The target is a DUF3052 family protein from the Terrabacteria group. Its site is a helical surface bordered by loops, and the binder is an antibody Fv.

Target sequence: MTAARDDRPSTRPLLDKLGVRPGMRVAVVGGFREDFLVLLRGRAAEVIDDPAGCDILLFAPEDRTELARVASLAASLRHDAALWIVRPRGSSAIGERETLAAGLEAGLVDVKVVHFSETHSAAKFVVRRRDR

Starting binder: VH: EVQLQESGPSLVKPSQTLSLTCSVTGDSIRGGALSWIRKFPGNKLEYMGYIAYNGVTGYHPSLKSRISITRDTSKNQYYLQLNSVTTEDTATYYCARNNLQYWGQGTSVTVSS VL: DIVLTQSPATLSVTPGDSVSLSCRASQSISKDLHWYQQKSHESPRLLIKYASKSLSGIPSRFSGSGSGTDFTLSINSVETEDFGMYFCQQSFVAIKTFGGGTKLEIK

Computed backbone of the complex, before any changes:
Amino acid sequence: MTAARDDRPSTRPLLDKLGVRPGMRVAVVGGFREDFLVLLRGRAAEVIDDPAGCDILLFAPEDRTELARVASLAASLRHDAALWIVRPRGSSAIGERETLAAGLEAGLVDVKVVHFSETHSAAKFVVRRRDR
Amino acid sequence: EVQLQESGPSLVKPSQTLSLTCSVTGDSIRGGALSWIRKFPGNKLEYMGYIAYNGVTGYHPSLKSRISITRDTSKNQYYLQLNSVTTEDTATYYCARNNLQYWGQGTSVTVSS
Amino acid sequence: DIVLTQSPATLSVTPGDSVSLSCRASQSISKDLHWYQQKSHESPRLLIKYASKSLSGIPSRFSGSGSGTDFTLSINSVETEDFGMYFCQQSFVAIKTFGGGTKLEIK
């Protein structure tokens, strides 16, 4: 595993850990709670449903079959966008190895894992720096 | 706004290679992969494949042995090559971008002796 | 392959009628289902993305619903410019597929 792992609770704000800055376009795909969406809008991020054109894509698969969406989502990313996969911590159905494999098979590079909430972790993937 | 235009031959003989070009203008490139789609006589649409920002390609399984999608980013052009065509490849060919939101006008290709 | 089955194949209506077009997926595709209109000699036009999200400029009489395997495009009070072909398309996997289409025609 080349990604940095810091899945422990922390005092650092969640949106800082995710790299969300004011004015960013943040695409949200999957089941996210309304209080998280309020948090995004409070950072003055533009919340969008379409991965095309986003700076950050947040994806929360509901089950293992939804990991198949990663290839499709990755194909829509700009060269400078990031994908975060938010999965239940300790889930055997949506496991860490399967999540990593989905990102790598989609042509992305894993970067780090952070604590998202008491129940979920988030893994960051990016397009390679040289646009190929 | 992004605009797409397909170009290439309108007639190709069986067993030859179909080569088409998609020219992209208004390139504010925030969209996803560039895709090729075709529409057969009888109004059936088939997604042929894509090329993503990083050069990763994906192809419809039925075409995998004879399709190639490539690009020249310096020219803002994308290419479809389909080898060993038959009359069943007669179709209108489209390129599309931004999760199939923006489509070219389409180019009609007939495969005939 | 994810197969999308559209029904009915043809829908004949009078302007002013309200209609529903069906698209059923061979497996769950979550909300990754999109609707297109294609009129004669035109390119497909995206109407609804992600099952229910209308694009800017699409008349409010078009709406979409559904998730999983069953999806519906509704047209409230059909207008004469609405006649043509309607296709559903999935983006759940990278290799997309289209439904066979529904022809909406004047009665």

Binder residues carry H: or L: for the heavy or light chain and are numbered sequentially along each; unprefixed residues are the target's. The site combines small helical residues (Ala71, Ser72, Ala75, Ser76) with the basic Arg69, an acidic loop at Asp49 and Asp50, and a patch around His79, Val127 and Arg132. All structures and binding effects here come from computed models of the complex, not from measurements. Each mutant is compared with the baseline, the best design so far.

## Mutant 1

H:Tyr53Phe/L:Phe92Gln changes a CDR-H2 ring resting against Leu77 and Arg78, and a CDR-L3 ring lying across Glu66, Ala68 and Arg69. With these mutations, the modelled complex seems much more loosely bound. The binder cannot be placed reliably, so its new contacts are unknown. Losing either the tyrosine hydroxyl or the light-chain ring could be responsible.

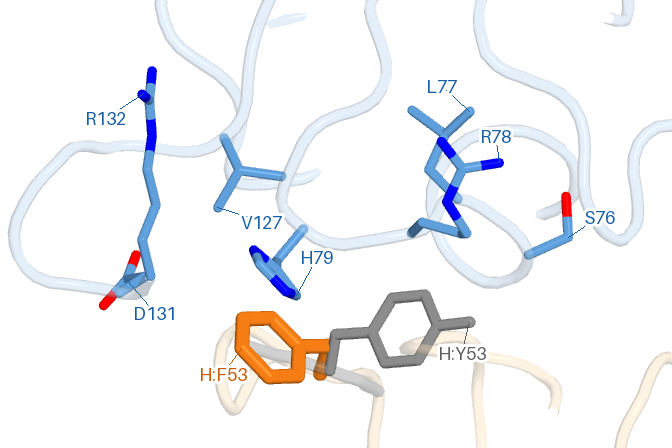
H:Tyr53Phe, with the old side chain gray, the new one orange, and target residues including Leu77 and Arg78 blue. Each close-up shows one of several predicted models, with close polar atoms joined by dashes; the discussion ignores those that don't recur across predictions.

## Mutant 2

Consider H:Ala52Met/H:Asn98Leu/L:Ala94Thr. H:Ala52 sits against Ala75 and L:Ala94 against Ala71, while H:Asn98 grazes the target's Ala52. The combination is predicted to worsen binding sharply, and no dependable arrangement emerges. Contacts between alanines imply a close approach, which may leave little room for larger side chains.

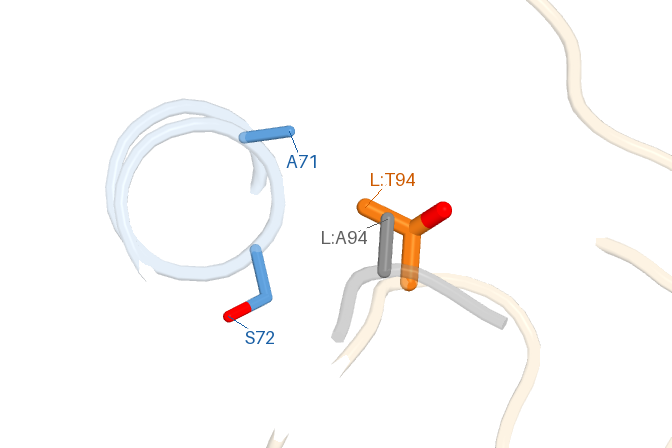
L:Ala94Thr beside Ala71 and Ser72.

## Mutant 3

H:Ala33Arg/H:Tyr53Phe alters an alanine that hydrogen-bonds to Ala75, backbone to backbone, and the tyrosine against Leu77 and Arg78. With this pair, the binder is expected to grip the target far worse. Its placement is uncertain. Arginine retains the backbone groups but might hold the chains too far apart; the hydroxyl, also missing in mutant 1, is another suspect.

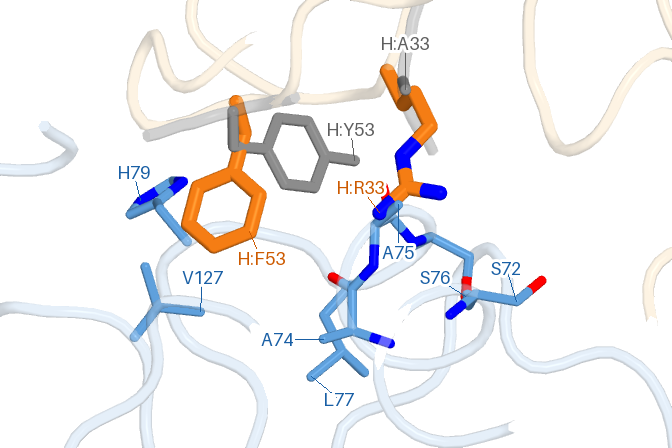
H:Ala33Arg/H:Tyr53Phe overlaid on the baseline pose, near Ala75, Leu77 and His79.

## Mutant 4

H:Asn54Ile/L:Asp32Asn/L:Ser91Gln changes polar residues. H:Asn54 hydrogen-bonds to the Gly107 backbone and contacts Val127 and Asp131, L:Asp32 forms a salt bridge with Arg69, and the L:Ser91 backbone hydrogen-bonds to Ser72. Assuming the binder acquires these mutations, the complex is predicted to be much less stable. The new contacts are unresolved, but neutral asparagine cannot form the salt bridge, one plausible cost.

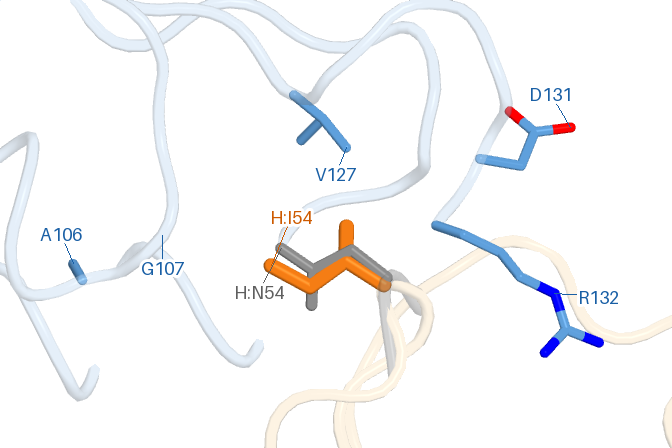
H:Asn54Ile overlaid on the baseline pose, near Gly107, Val127 and Asp131.

## Mutant 5

H:Tyr53Gln/L:Asp32Trp replaces the ring against Leu77 and Arg78 and the acid paired with Arg69. In the model, this seems strongly unfavorable to binding. No clear binding mode appears. Glutamine lacks a broad aromatic face and tryptophan substitutes bulk for charge, so both could contribute.

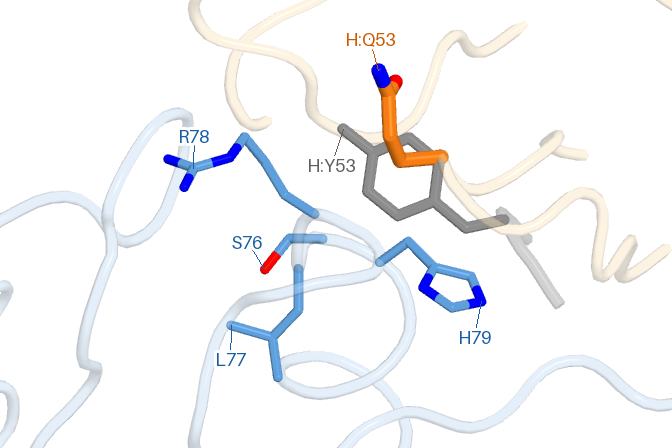
H:Tyr53Gln beside Leu77, Arg78 and His79.

## Mutant 6

L:Lys49Arg/L:Ser91Thr changes a framework lysine salt-bridged to Asp50 and the serine whose backbone bonds to Ser72. With these mutations, the predicted complex seems more loosely bound. Its geometry is too uncertain to show why. Both substitutions are conservative, which suggests that shape matters at one or both positions.

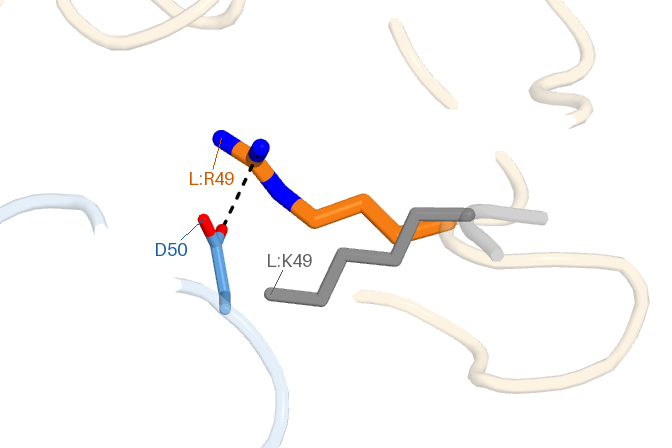
L:Lys49Arg beside Asp50.

## Mutant 7

Consider H:Gly31Ser/L:Phe92Met/L:Ala94Gln. The glycine brushes Ser76, the phenylalanine covers Glu66, Ala68 and Arg69, and the alanine meets Ala71. These changes greatly worsen computed binding, leaving no trustworthy view of the interface. Flexible methionine and longer glutamine may fit the helix less neatly than a flat ring and a methyl group.

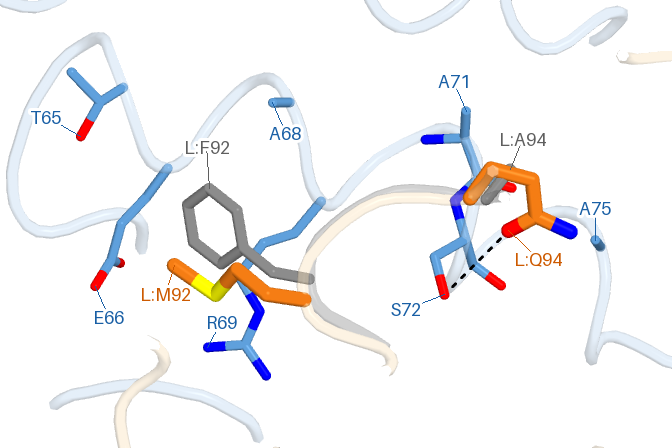
L:Phe92Met/L:Ala94Gln with Glu66, Ala68, Arg69 and Ala71.

## Mutant 8

H:Asn54Pro/H:Asn99Asp/L:Val93Ile comes next. H:Asn54 bonds to the Gly107 backbone and rests on Val127 and Asp131, H:Asn99 hydrogen-bonds to Asp50, and L:Val93 skims Ala68 and Ser72. With these mutations, the binder is predicted to grip the target better, and all three enter the baseline.

H:Pro54 only grazes the asparagine's partners, H:Asp99 sits near the like-charged Asp50, and L:Ile93 behaves as valine did, so the local contacts do not explain the gain. Elsewhere, H:Tyr53 gains contact with Arg132, and H:Arg30 is no longer near the like-charged Arg25. Proline may help by shaping CDR-H2, but its effect is not isolated.

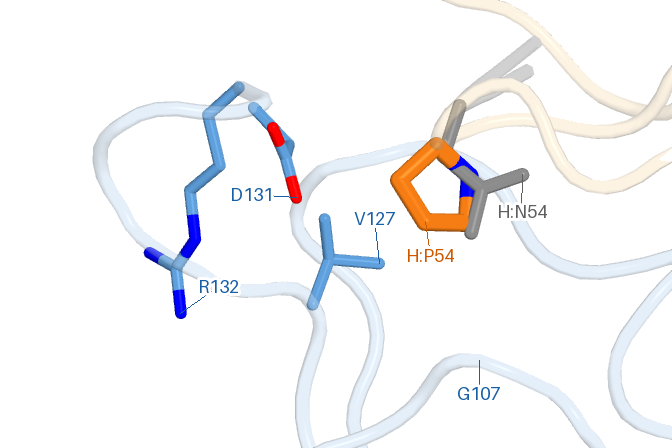
H:Asn54Pro with Gly107, Val127, Asp131 and Arg132.

## Mutant 9

H:Gly31Asp/L:Asp32Asn/L:Ile93Tyr changes a glycine now brushing Leu77 and Arg78, the partner of Arg69, and an isoleucine skimming Ala68 and Ser72. If the binder acquires them, the complex is expected to be far less stable. No reliable placement results. The salt bridge is again a likely loss, though the two enlarged residues could also crowd the interface.

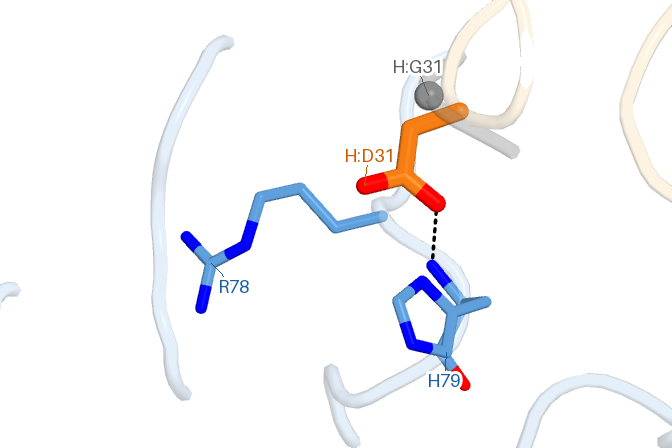
H:Gly31Asp beside Arg78 and His79.

## Mutant 10

H:Arg30Asn/H:Gly32Arg/L:Lys53Glu redistributes charge. H:Arg30 now lies against His79 with a hydrogen bond between their backbones, H:Gly32 grazes Ala75 through Leu77, and L:Lys53 forms a salt bridge with Asp49. In the prediction, the set seems unfavorable to binding.

H:Asn30 keeps only faint contact with His79, H:Arg32 merely brushes Leu77 and Arg78, and H:Tyr53 loses its contact with Arg132. L:Glu53 sits near Asp49, probably turning attraction into repulsion.

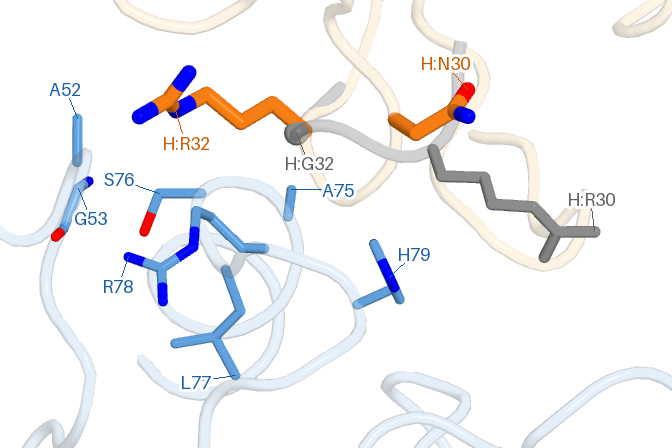
H:Arg30Asn/H:Gly32Arg with Leu77, Arg78 and His79.

## Mutant 11

H:Ala33Met/L:Lys49Asp/L:Ile93Met alters the alanine bonded to and nestled against Ala75, the lysine paired with Asp50, and the isoleucine near Ala68 and Ser72. With these changes, the modelled complex seems far more loosely bound. Its contacts cannot be read with confidence, but crowding at Ala75 and repulsion from Asp50 are reasonable guesses.

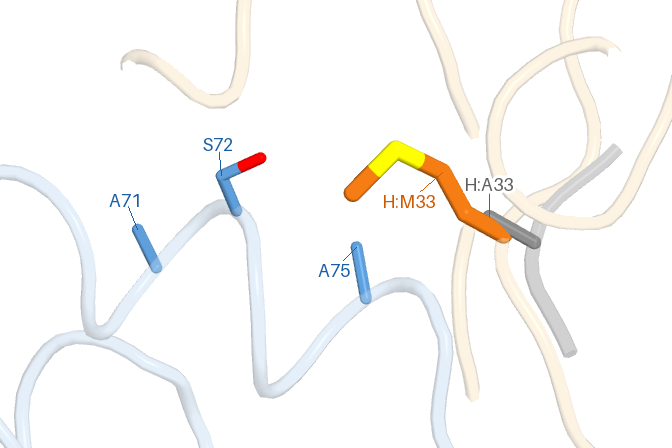
H:Ala33Met overlaid on the baseline pose, near Ala71, Ser72 and Ala75.

## Mutant 12

Consider H:Tyr50Arg/H:Tyr53Thr/L:Lys96Arg. H:Tyr50 and L:Lys96 lightly contact Ala75 and Ser72, respectively. H:Tyr53 now lies among His79, Val127, Asp131 and Arg132, hydrogen-bonding to the Asp131 backbone. The mutations are predicted to worsen binding severely, and the binder's position is unresolved. Threonine is probably too short to span that patch, although either arginine may add to the cost.

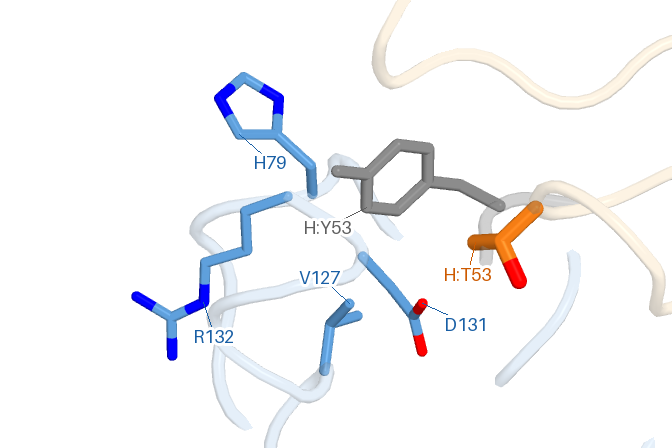
H:Tyr53Thr overlaid on the baseline pose, near His79, Val127, Asp131 and Arg132.

## Mutant 13

H:Gly32Ala/H:Tyr53Ser/L:Tyr50Pro changes the glycine skimming Ala75 through Leu77, the tyrosine spanning the His79 patch, and a CDR-L2 ring against Asp50 and Pro51. With them, the binder is expected to grip the target much worse. The model offers no dependable arrangement. Removing both rings probably sacrifices contact surface, and proline may also distort its loop.

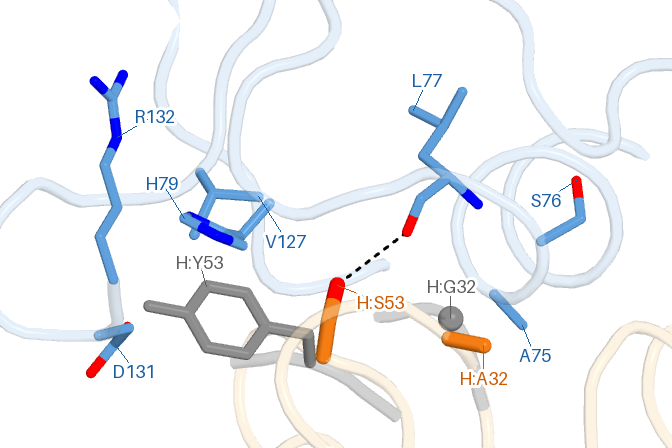
H:Gly32Ala/H:Tyr53Ser with Ala75, His79, Val127 and Arg132.

## Mutant 14

H:Ile29Thr/H:Val56Lys replaces an isoleucine without consistent target contact and a valine grazing Ala106 and Gly107. Assuming the binder acquires both, the complex is predicted to be more stable, and this mutant becomes the baseline.

H:Thr29 lightly contacts Arg78, while H:Lys56 hydrogen-bonds to the Glu105 backbone. Lysine has the reach and the donor group that valine lacks, making this bond a plausible source of the gain, though neither mutation is tested alone.

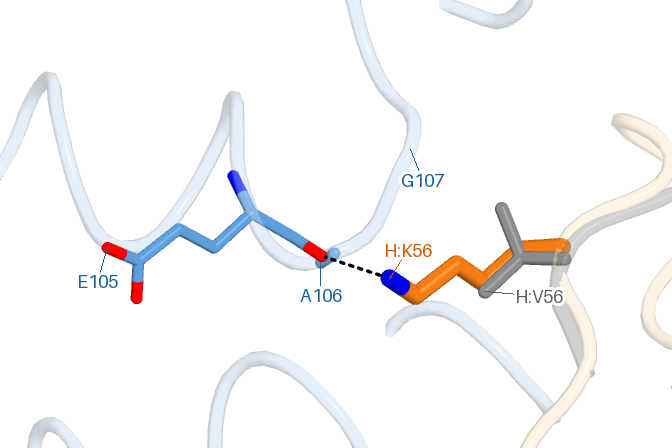
H:Val56Lys beside Glu105, Ala106 and Gly107.

## Mutant 15

H:Asp99Leu/L:Lys49His/L:Ser91Tyr changes an aspartate that lies near Asp50 and now hydrogen-bonds to Ser76, the lysine paired with Asp50, and the serine bonded to Ser72. Placed in the baseline, they seem highly unfavorable to computed binding. The interface is poorly defined. Any relief of repulsion is perhaps outweighed by lost polar bonds or the tyrosine's bulk.

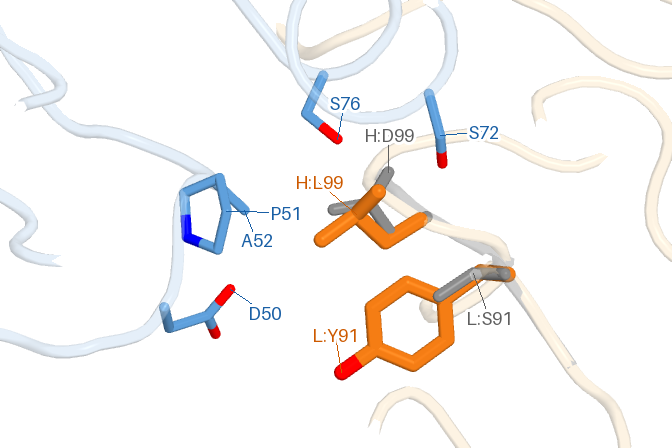
H:Asp99Leu/L:Ser91Tyr overlaid on the baseline pose, near Asp50, Ser72 and Ser76.

## Mutant 16

H:Tyr50Ser/H:Lys56Leu replaces the ring brushing Ala75 and the lysine bonded to the Glu105 backbone. With this pair, the predicted complex seems much more loosely bound.

H:Ser50 makes no lasting contact, H:Leu56 only grazes Ala106 and Gly107, and H:Tyr53 loses its contact with Arg132. Leucine's side chain cannot donate the hydrogen bond, and H:Tyr50 may support the loop more than its light contact suggests.

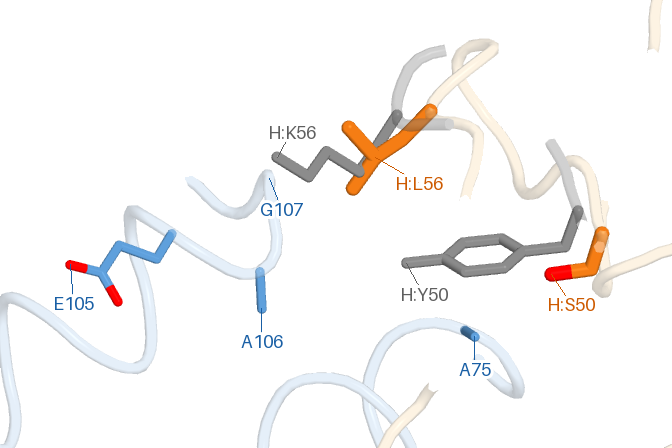
H:Tyr50Ser/H:Lys56Leu with Ala75, Glu105, Ala106 and Gly107.

## The resulting design

The best design is mutant 14, which carries H:Ile29Thr/H:Asn54Pro/H:Val56Lys/H:Asn99Asp/L:Val93Ile. It is predicted to bind far better than the start, with moderate confidence in the modelled interface.

Final binder: VH: EVQLQESGPSLVKPSQTLSLTCSVTGDSTRGGALSWIRKFPGNKLEYMGYIAYPGKTGYHPSLKSRISITRDTSKNQYYLQLNSVTTEDTATYYCARNDLQYWGQGTSVTVSS VL: DIVLTQSPATLSVTPGDSVSLSCRASQSISKDLHWYQQKSHESPRLLIKYASKSLSGIPSRFSGSGSGTDFTLSINSVETEDFGMYFCQQSFIAIKTFGGGTKLEIK

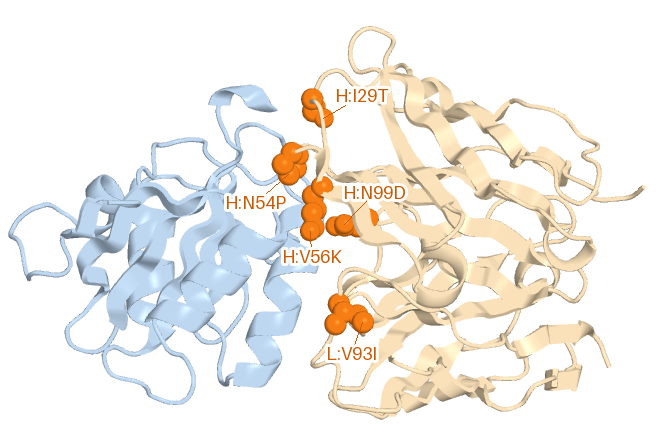
The final complex, with the target pale blue, the binder pale orange, and side chains that differ from the start as orange spheres.

Because every mutant combines mutations, preferences at single positions remain inferences. Against the helical surface, the predictions favor small residues: H:Ala33 and H:Ala52 at Ala75, L:Ala94 at Ala71, and L:Ser91 at Ser72. Around these they favor aromatic rings, with H:Tyr53 against His79 and Arg132, L:Tyr50 against Asp50 and Pro51, and L:Phe92 against Arg69.

They also favor complementary charges, pairing L:Asp32 with Arg69, L:Lys49 with Asp50, and L:Lys53 with Asp49. The preferred combination adds a long hydrogen-bond donor, H:Lys56, for the Glu105 backbone, a compact H:Pro54 against Val127, and an acceptor, H:Asp99, for Ser76, despite the nearby Asp50. The predictions argue against enlarging the small contact residues, replacing the rings, or neutralizing or reversing the charges in the light chain's salt bridges.